Antibody Fv design against a Flavobacterium TonB-like protein

The target was a TonB-like protein from Flavobacterium, possibly a single domain of it. The site consisted mostly of loops, with some strand and helix residues.

Target sequence: MGAVIPPNSMQEGTFKYNIIYNSTDLDVLPVPENGMKKFYAFFSKNYIVPKAREEFRGRCFIIFVIEKDGSLSNFNIVKNSPKEIGEEAIRVLKTSPNWIPGKLKDRIVRSSYVLPITIK

Starting Fv: VH: EVKLLESGGGLVKPGGSLKLSCTASGINFSNSYMSWVRQIPEKRLEWVASIIDEAWPLYPDSVAGRFTISRDNVRNILYLQMSSLRSEDTALYYCARGGSFRYWGQGTLVTVSS VL: DIVMTQAAFSNPVTLGTSASISCRSTKSFLSGYGFTNRYWYLQKPGQSPQLLIYQFGEQASGVPNRFSSSGSGTDFTLRISRVEAEDVGVYYCAQSLLNRSTFGGGTKLEIK

The two are predicted to dock like this:
Amino acid sequence: MGAVIPPNSMQEGTFKYNIIYNSTDLDVLPVPENGMKKFYAFFSKNYIVPKAREEFRGRCFIIFVIEKDGSLSNFNIVKNSPKEIGEEAIRVLKTSPNWIPGKLKDRIVRSSYVLPITIK
Amino acid sequence: EVKLLESGGGLVKPGGSLKLSCTASGINFSNSYMSWVRQIPEKRLEWVASIIDEAWPLYPDSVAGRFTISRDNVRNILYLQMSSLRSEDTALYYCARGGSFRYWGQGTLVTVSS
Amino acid sequence: DIVMTQAAFSNPVTLGTSASISCRSTKSFLSGYGFTNRYWYLQKPGQSPQLLIYQFGEQASGVPNRFSSSGSGTDFTLRISRVEAEDVGVYYCAQSLLNRSTFGGGTKLEIK
Repeated sequence: MGAVIPPNSMQEGTFKYNIIYNSTDLDVLPVPENGMKKFYAFFSKNYIVPKAREEFRGRCFIIFVIEKDGSLSNFNIVKNSPKEIGEEAIRVLKTSPNWIPGKLKDRIVRSSYVLPITIK
Repeated sequence: EVKLLESGGGLVKPGGSLKLSCTASGINFSNSYMSWVRQIPEKRLEWVASIIDEAWPLYPDSVAGRFTISRDNVRNILYLQMSSLRSEDTALYYCARGGSFRYWGQGTLVTVSS
Repeated sequence: DIVMTQAAFSNPVTLGTSASISCRSTKSFLSGYGFTNRYWYLQKPGQSPQLLIYQFGEQASGVPNRFSSSGSGTDFTLRISRVEAEDVGVYYCAQSLLNRSTFGGGTKLEIK
């Protein structure tokens, strides 16, 4: 069971700095410290196709949060993705170097990122 | 100042092909989620392609397999290669920045007619 | 498939008063992943659309505070306080689920 992502709908009196913003809608997108190209190379090098799913071909989607300090948290597998494929992706993501967090109106914010993983 | 300038529109027959370009300035293009959105005659807006990063294009079913979005991060140009064009593809095609379509160009008109 | 529904016309408003434009989706923006975002755009006559509101109520750069959005579930509303003559145009709602966007059909704001 994946972690429940806190809702971004706000009731009166809720602190705005707890909001998780969509990364594609930020003024400055979050990125891995060394860029997406090196991040994909890191991911490809460390990803081990699970034995139970060696025949799988397709995409797996992982949603996670990039925190204000650049750490990654709250990993979730999108429902249409095989559990074993997604669990291995999360294992690799937990070893990722920090990311540079995104910004909204000059504020560093928490944001969600949808990462596609393609198994060829 | 953000500027997005589309080009490459025109008249094309059904089944034909056309490649649109969008030149971007005033943004960090390589760190931008870029999209194409079209306005079908008189009113309707329809998202038609996005490119989240260099490796991952995204399309609705209405154009999947016929349209290809791509980008040149050195020249700051977004492309839309359209093929197997149909009359219902007739629209004003906008270049837009971000998943929220924060910035829009002026559009380039594509007319698909026999 | 997500369908966004808006009335084609608002009730005409007097300059300086408030207007509200409603939008309804066939799916909640809380559909299990919390990443369905709600957007509002204005297309003034002869112009490209411009973003007014994105995320969960953030005003786009240069958009005055008199534009705001509220709502929950499948229903949300754009409110315009102190309507000005330059607010005339067509207002589109939109949503994004897993980075796939759909737009409403637009609501034309009319001034008395």

Numbering is sequential along each chain; binder residues are marked VH or VL, and all others belong to the target. Every structure and change in binding below was predicted, and none was measured.

At the start, CDR-H3 met the target loop around T24, D25 and D27. VH N31 lay against L29 and VH W56 against V114 and P116, while CDR-L1 covered I63 and V78 and CDR-L2 reached Y21 and K105. Each round made replacements in the incumbent, the best design so far, and was judged against it.

Round 1 combined G to T at position 98 of VH with Y to K at position 33 of VL. The modelled interaction got weaker, and the starting design stayed. VL Y33 had rested on I63 and V78 and hydrogen bonded to the K79 backbone, while VH G98 had only grazed T24. The variant could not be placed reliably, but a charged lysine plausibly suited that hydrophobic patch poorly.

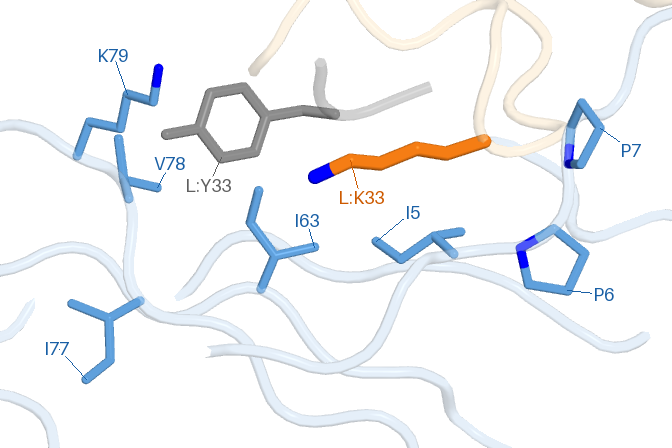
VL Y to K at position 33, overlaid on the earlier pose near I63, V78 and K79, with the old side chain gray, the new one orange and target residues blue. The close-ups each come from a single predicted structure, whose polar contacts are dashed; the discussion ignores those that don't recur across predictions.

Round 2 tried N to Y at position 31 and G to K at position 99, both in VH. The modelled interaction became far weaker, and both were dropped. VH N31 had touched L29, and VH G99 had formed a backbone hydrogen bond with T24. No trustworthy pose emerged, so crowding by the larger side chains was only a possible cause.

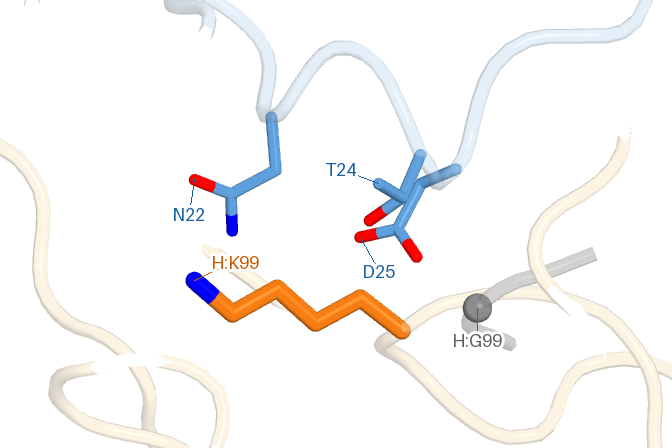
VH G to K at position 99, beside N22, T24 and D25.

In round 3, VH received W to F at position 56 and G to S at position 99, which left the modelled interaction about level and the incumbent in place. The smaller ring kept P116 but exchanged V114 for Y40. VH S99 added hydrogen bonds to N22 and T24, and VH S100 gained one to D25, while VL Y39 lost its packing on D25. Gains and losses may have cancelled.

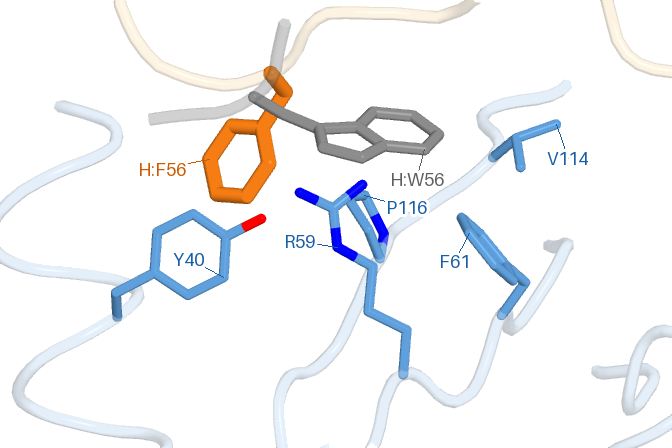
VH W to F at position 56, among Y40, V114 and P116.

Round 4 made N to Q at position 37 and Q to I at position 59 in VL. The modelled interaction was essentially unchanged, so neither was kept. In a shifted pose, the longer VL Q37 lay more fully against N22. VL position 59 still bonded to K105 through its backbone, which may explain why a different side chain was tolerated.

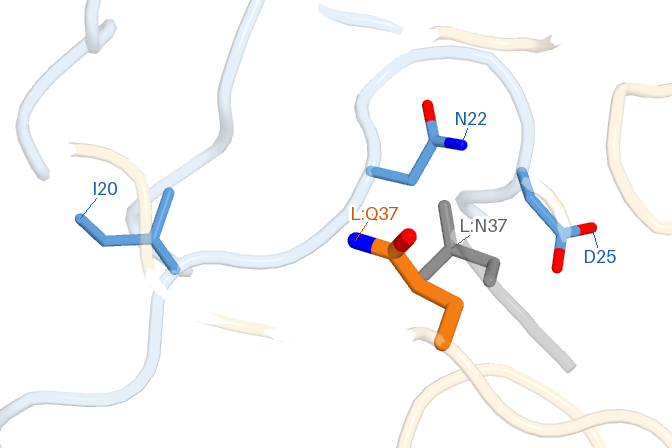
VL N to Q at position 37, near I20, N22 and D25.

Round 5 paired G to S at position 99 of VH with G to E at position 32 of VL. The modelled interaction got stronger, giving a new incumbent. VH S99 bonded to T24 through its hydroxyl, where glycine had used its backbone, and VL E32 reached K79 from a previously idle position. VH S100 also gained a bond to D25. Since the serine had brought no net gain with its round 3 partner, an acid beside the positive K79 may have helped, though neither replacement was tested alone.

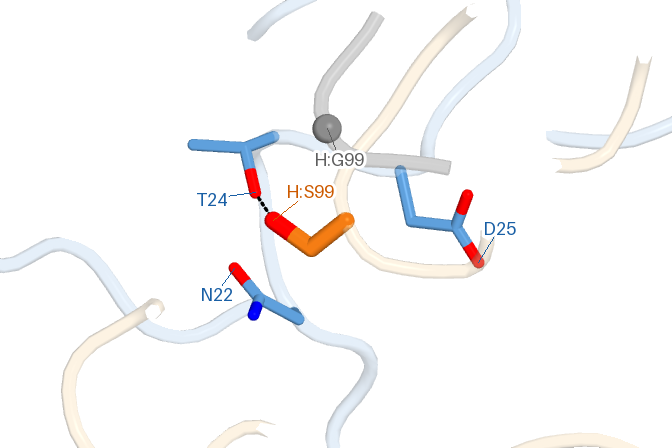
VH G to S at position 99, with N22, T24 and D25.

Round 6 introduced S to Y at position 100 of VH and E to D at position 32 of VL. A much weaker modelled interaction ruled the pair out. VH S100 had held D25 through both backbone and hydroxyl, and VL E32 had leaned on K79. The new pose was too uncertain to read, but tyrosine may have been too large for the space beside D25.

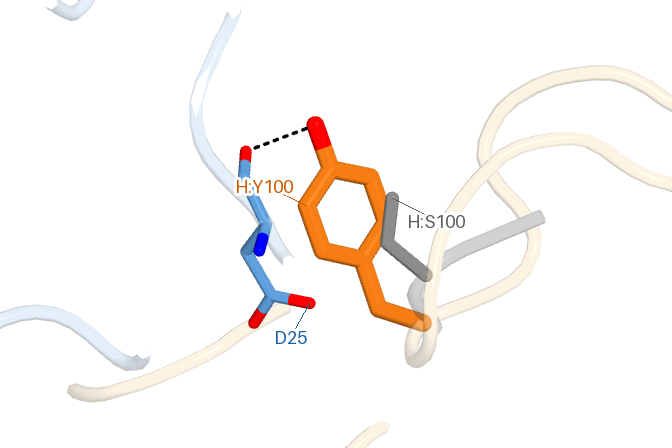
VH S to Y at position 100, next to D25.

Round 7 brought I to M at position 52 and A to Y at position 55 of VH. Together they strengthened the modelled interaction and were carried forward. Methionine kept the contact that isoleucine had made with L29, while VH Y55 reached Y40, which alanine had not. The added aromatic contact probably helped offset the loss of VL L98 packing on I63 and of the bond from VL E58 to Y21.

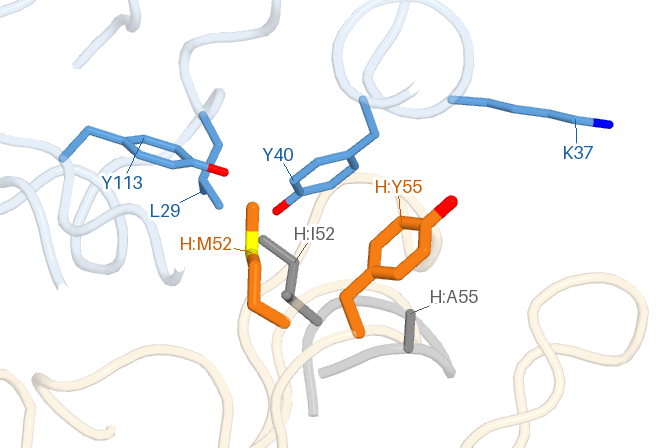
VH I to M at position 52 and A to Y at position 55, with L29, K37, Y40 and Y113.

Round 8 tested S to T at position 99 of VH with Y to H at position 39 of VL. The modelled interaction grew stronger, and this variant became the incumbent. VH T99 kept the bonds that serine by then made to N22 and T24, added bonds to D25 and packed against T24. VH W56 also engaged Y40. VL position 39 only brushed D25 before and after, so threonine, with a methyl group alongside its hydroxyl, seemed the likelier contributor.

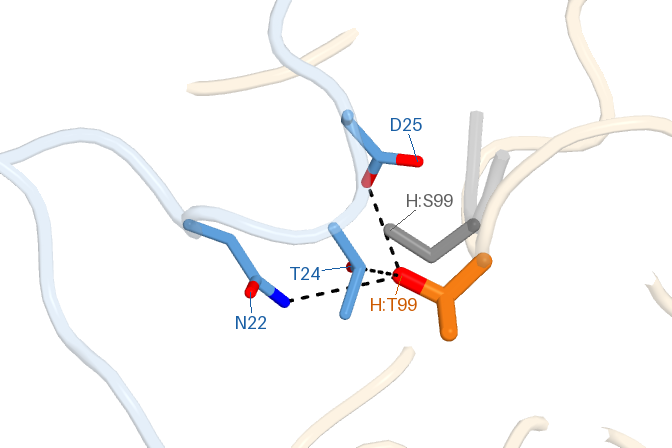
VH S to T at position 99, beside N22, T24 and D25.

In round 9, D to N at position 53 of VH came with Y to L at position 33 of VL. The modelled interaction weakened sharply, and the incumbent stood. VH N53 bonded to Y40, which aspartate had only skimmed. VL L33 kept I63 and reached V65 but gave up V78 and the K79 backbone bond, consistent with leucine being shorter and lacking a hydroxyl. The pose moved, and VH M52 lost L29.

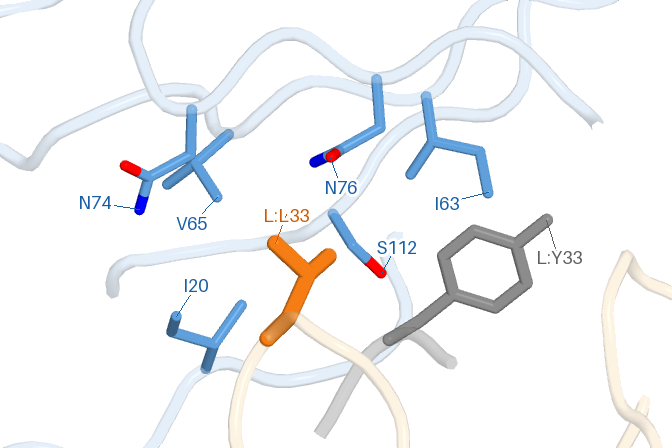
VL Y to L at position 33 near I63 and V65, with the old binder overlaid on the new pose.

Round 10 made D to N at position 53 and T to S at position 99 in VH. The result was a weaker modelled interaction, and neither was retained. VH N53 made only marginal contact with M36. Serine still bonded to N22 and T24 but lacked threonine's bonds to D25 and its packing on T24. VH M52 also left L29 for Y113, and VH Y55 lost Y40, so the cost may have been spread over both loops.

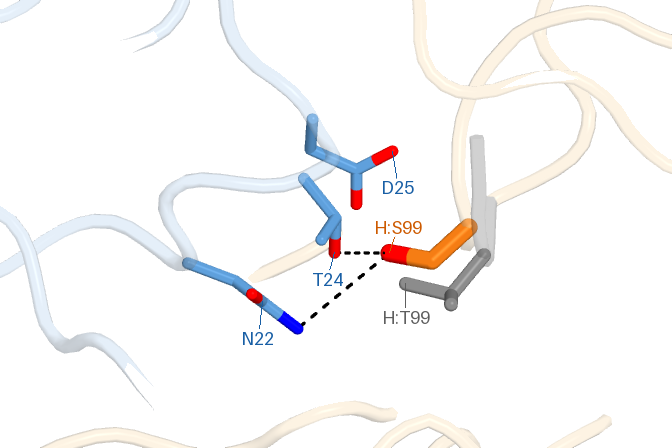
VH T to S at position 99, with N22, T24 and D25.

Round 11 combined R to Q at position 97 of VH with Y to S at position 54 of VL. The modelled interaction got far weaker, and the variant was set aside. Arginine had hydrogen bonded to the backbone of L26 and D27, whereas glutamine scarcely reached the loop. VL Y54, a framework residue, had covered L104, and serine made no lasting contact. Both new side chains were apparently too short.

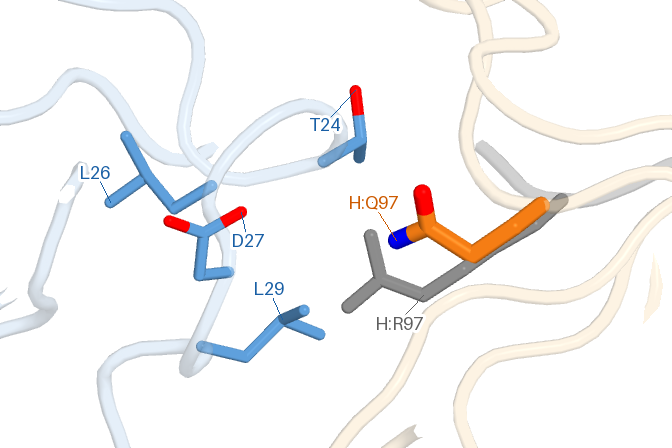
VH R to Q at position 97, near T24, L26 and D27.

Round 12 tried Y to S at position 55 of VH and N to R at position 37 of VL. These weakened the modelled interaction and were discarded. VL R37 packed against N22, which asparagine had hardly met, and bonded to S112. However, VH S55 lost the contact with Y40, and CDR-L2 lost bonds to D25 and K105. These losses seemingly outweighed what arginine added.

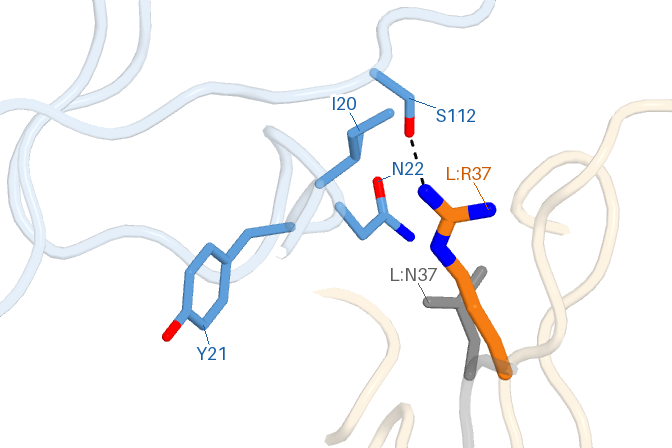
VL N to R at position 37, among I20, Y21, N22 and S112.

With round 13 came D to G at position 53 of VH and S to N at position 96 of VL. The modelled interaction was much weaker, leaving the incumbent unchanged. Neither position had more than a glancing contact before or after, so their own contacts did not explain the drop. VH N31 and VH M52 both lost their hold on L29, perhaps because glycine loosened CDR-H2.

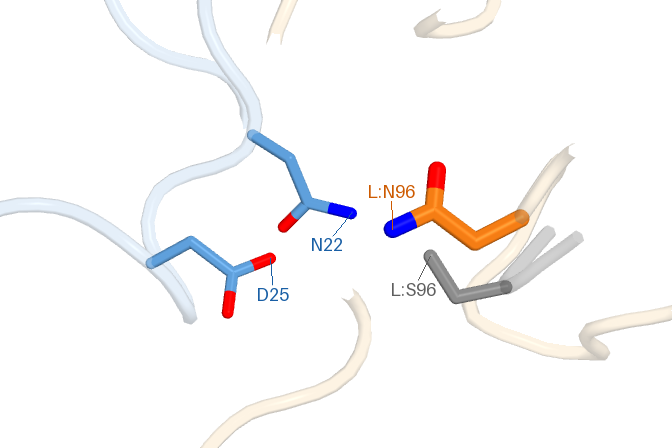
VL S to N at position 96, near N22 and D25.

Round 14 made W to L at position 56 of VH and Y to L at position 33 of VL. The modelled interaction got weaker, and the incumbent remained. VH L56 still lay against Y40 and P116 but could not supply tryptophan's hydrogen bond to Y40. VL L33 kept only I63, and the pose shifted. At both positions, leucine appeared to replace only part of what a ring with a polar group had offered.

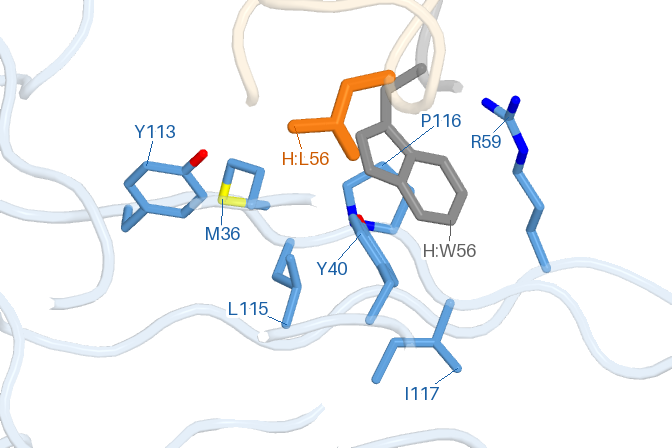
VH W to L at position 56, with M36, Y40, R59 and P116.

Round 15 introduced N to M at position 31 and Y to S at position 33 of VH. They made the modelled interaction far weaker and were not kept. VH M31 packed on V28 and L29, and a backbone bond to L29 replaced asparagine's side-chain bond. VH S33 still touched T24. The pose changed, however, and CDR-H2 lost contacts with L29 and Y40, suggesting that the original residues had helped position the neighbouring loop.

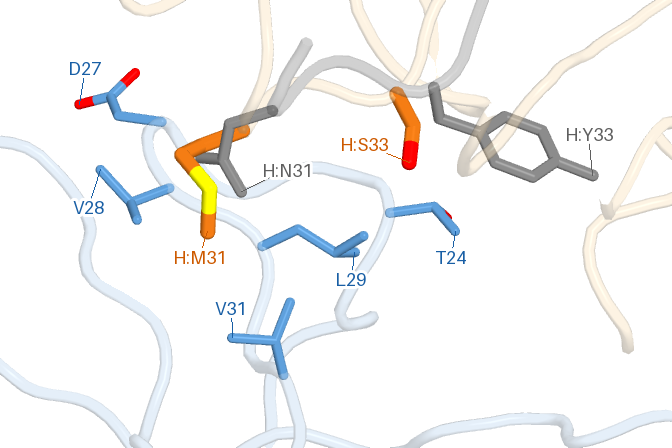
VH N to M at position 31 and Y to S at position 33, near T24, V28 and L29.

The best design was the round 8 variant, with a confidently predicted interface and a far stronger modelled interaction than the start. Its replacements were VH M52, VH Y55, VH T99, VL E32 and VL H39.

Final Fv: VH: EVKLLESGGGLVKPGGSLKLSCTASGINFSNSYMSWVRQIPEKRLEWVASIMDEYWPLYPDSVAGRFTISRDNVRNILYLQMSSLRSEDTALYYCARGTSFRYWGQGTLVTVSS VL: DIVMTQAAFSNPVTLGTSASISCRSTKSFLSEYGFTNRHWYLQKPGQSPQLLIYQFGEQASGVPNRFSSSGSGTDFTLRISRVEAEDVGVYYCAQSLLNRSTFGGGTKLEIK

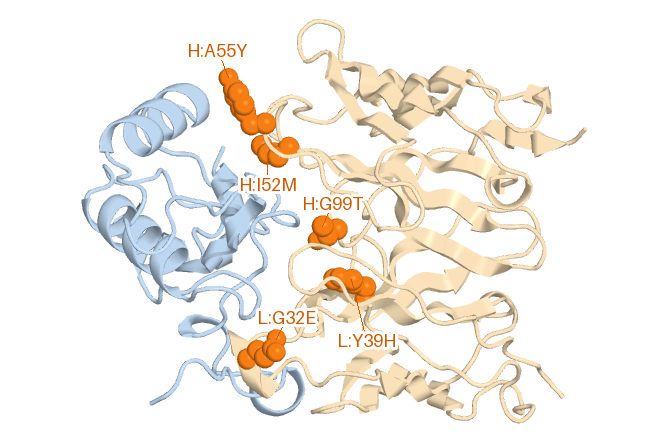
The final complex, with the target pale blue, the binder pale orange and side chains that differ from the start as orange spheres.

Because replacements came in pairs, preferences at single positions remained inferences. Along the target loop from N22 to D27, the predictions favored small hydroxyl side chains, VH T99 and VH S100, with the long VH R97 reaching the backbone and VH R102 pairing with D27. Around this polar centre they favored aromatics: VH Y55 and VH W56 at Y40, VL Y33 over I63 and V78, and VL Y54 on L104. VH N31 and the hydrophobic VH M52 held L29, and the acidic VL E58 paired with K105. The case for VL E32 and VL H39 was less clear, as neither was a main contact in the final model.

The predictions disfavored variants with bulky residues at VH positions 99 or 100, with non-aromatic residues in place of the contacting rings, or with a shorter residue at VH position 97. They also favored retaining VH D53 and VH Y33, whose modest direct contacts may have understated a role in positioning the loops.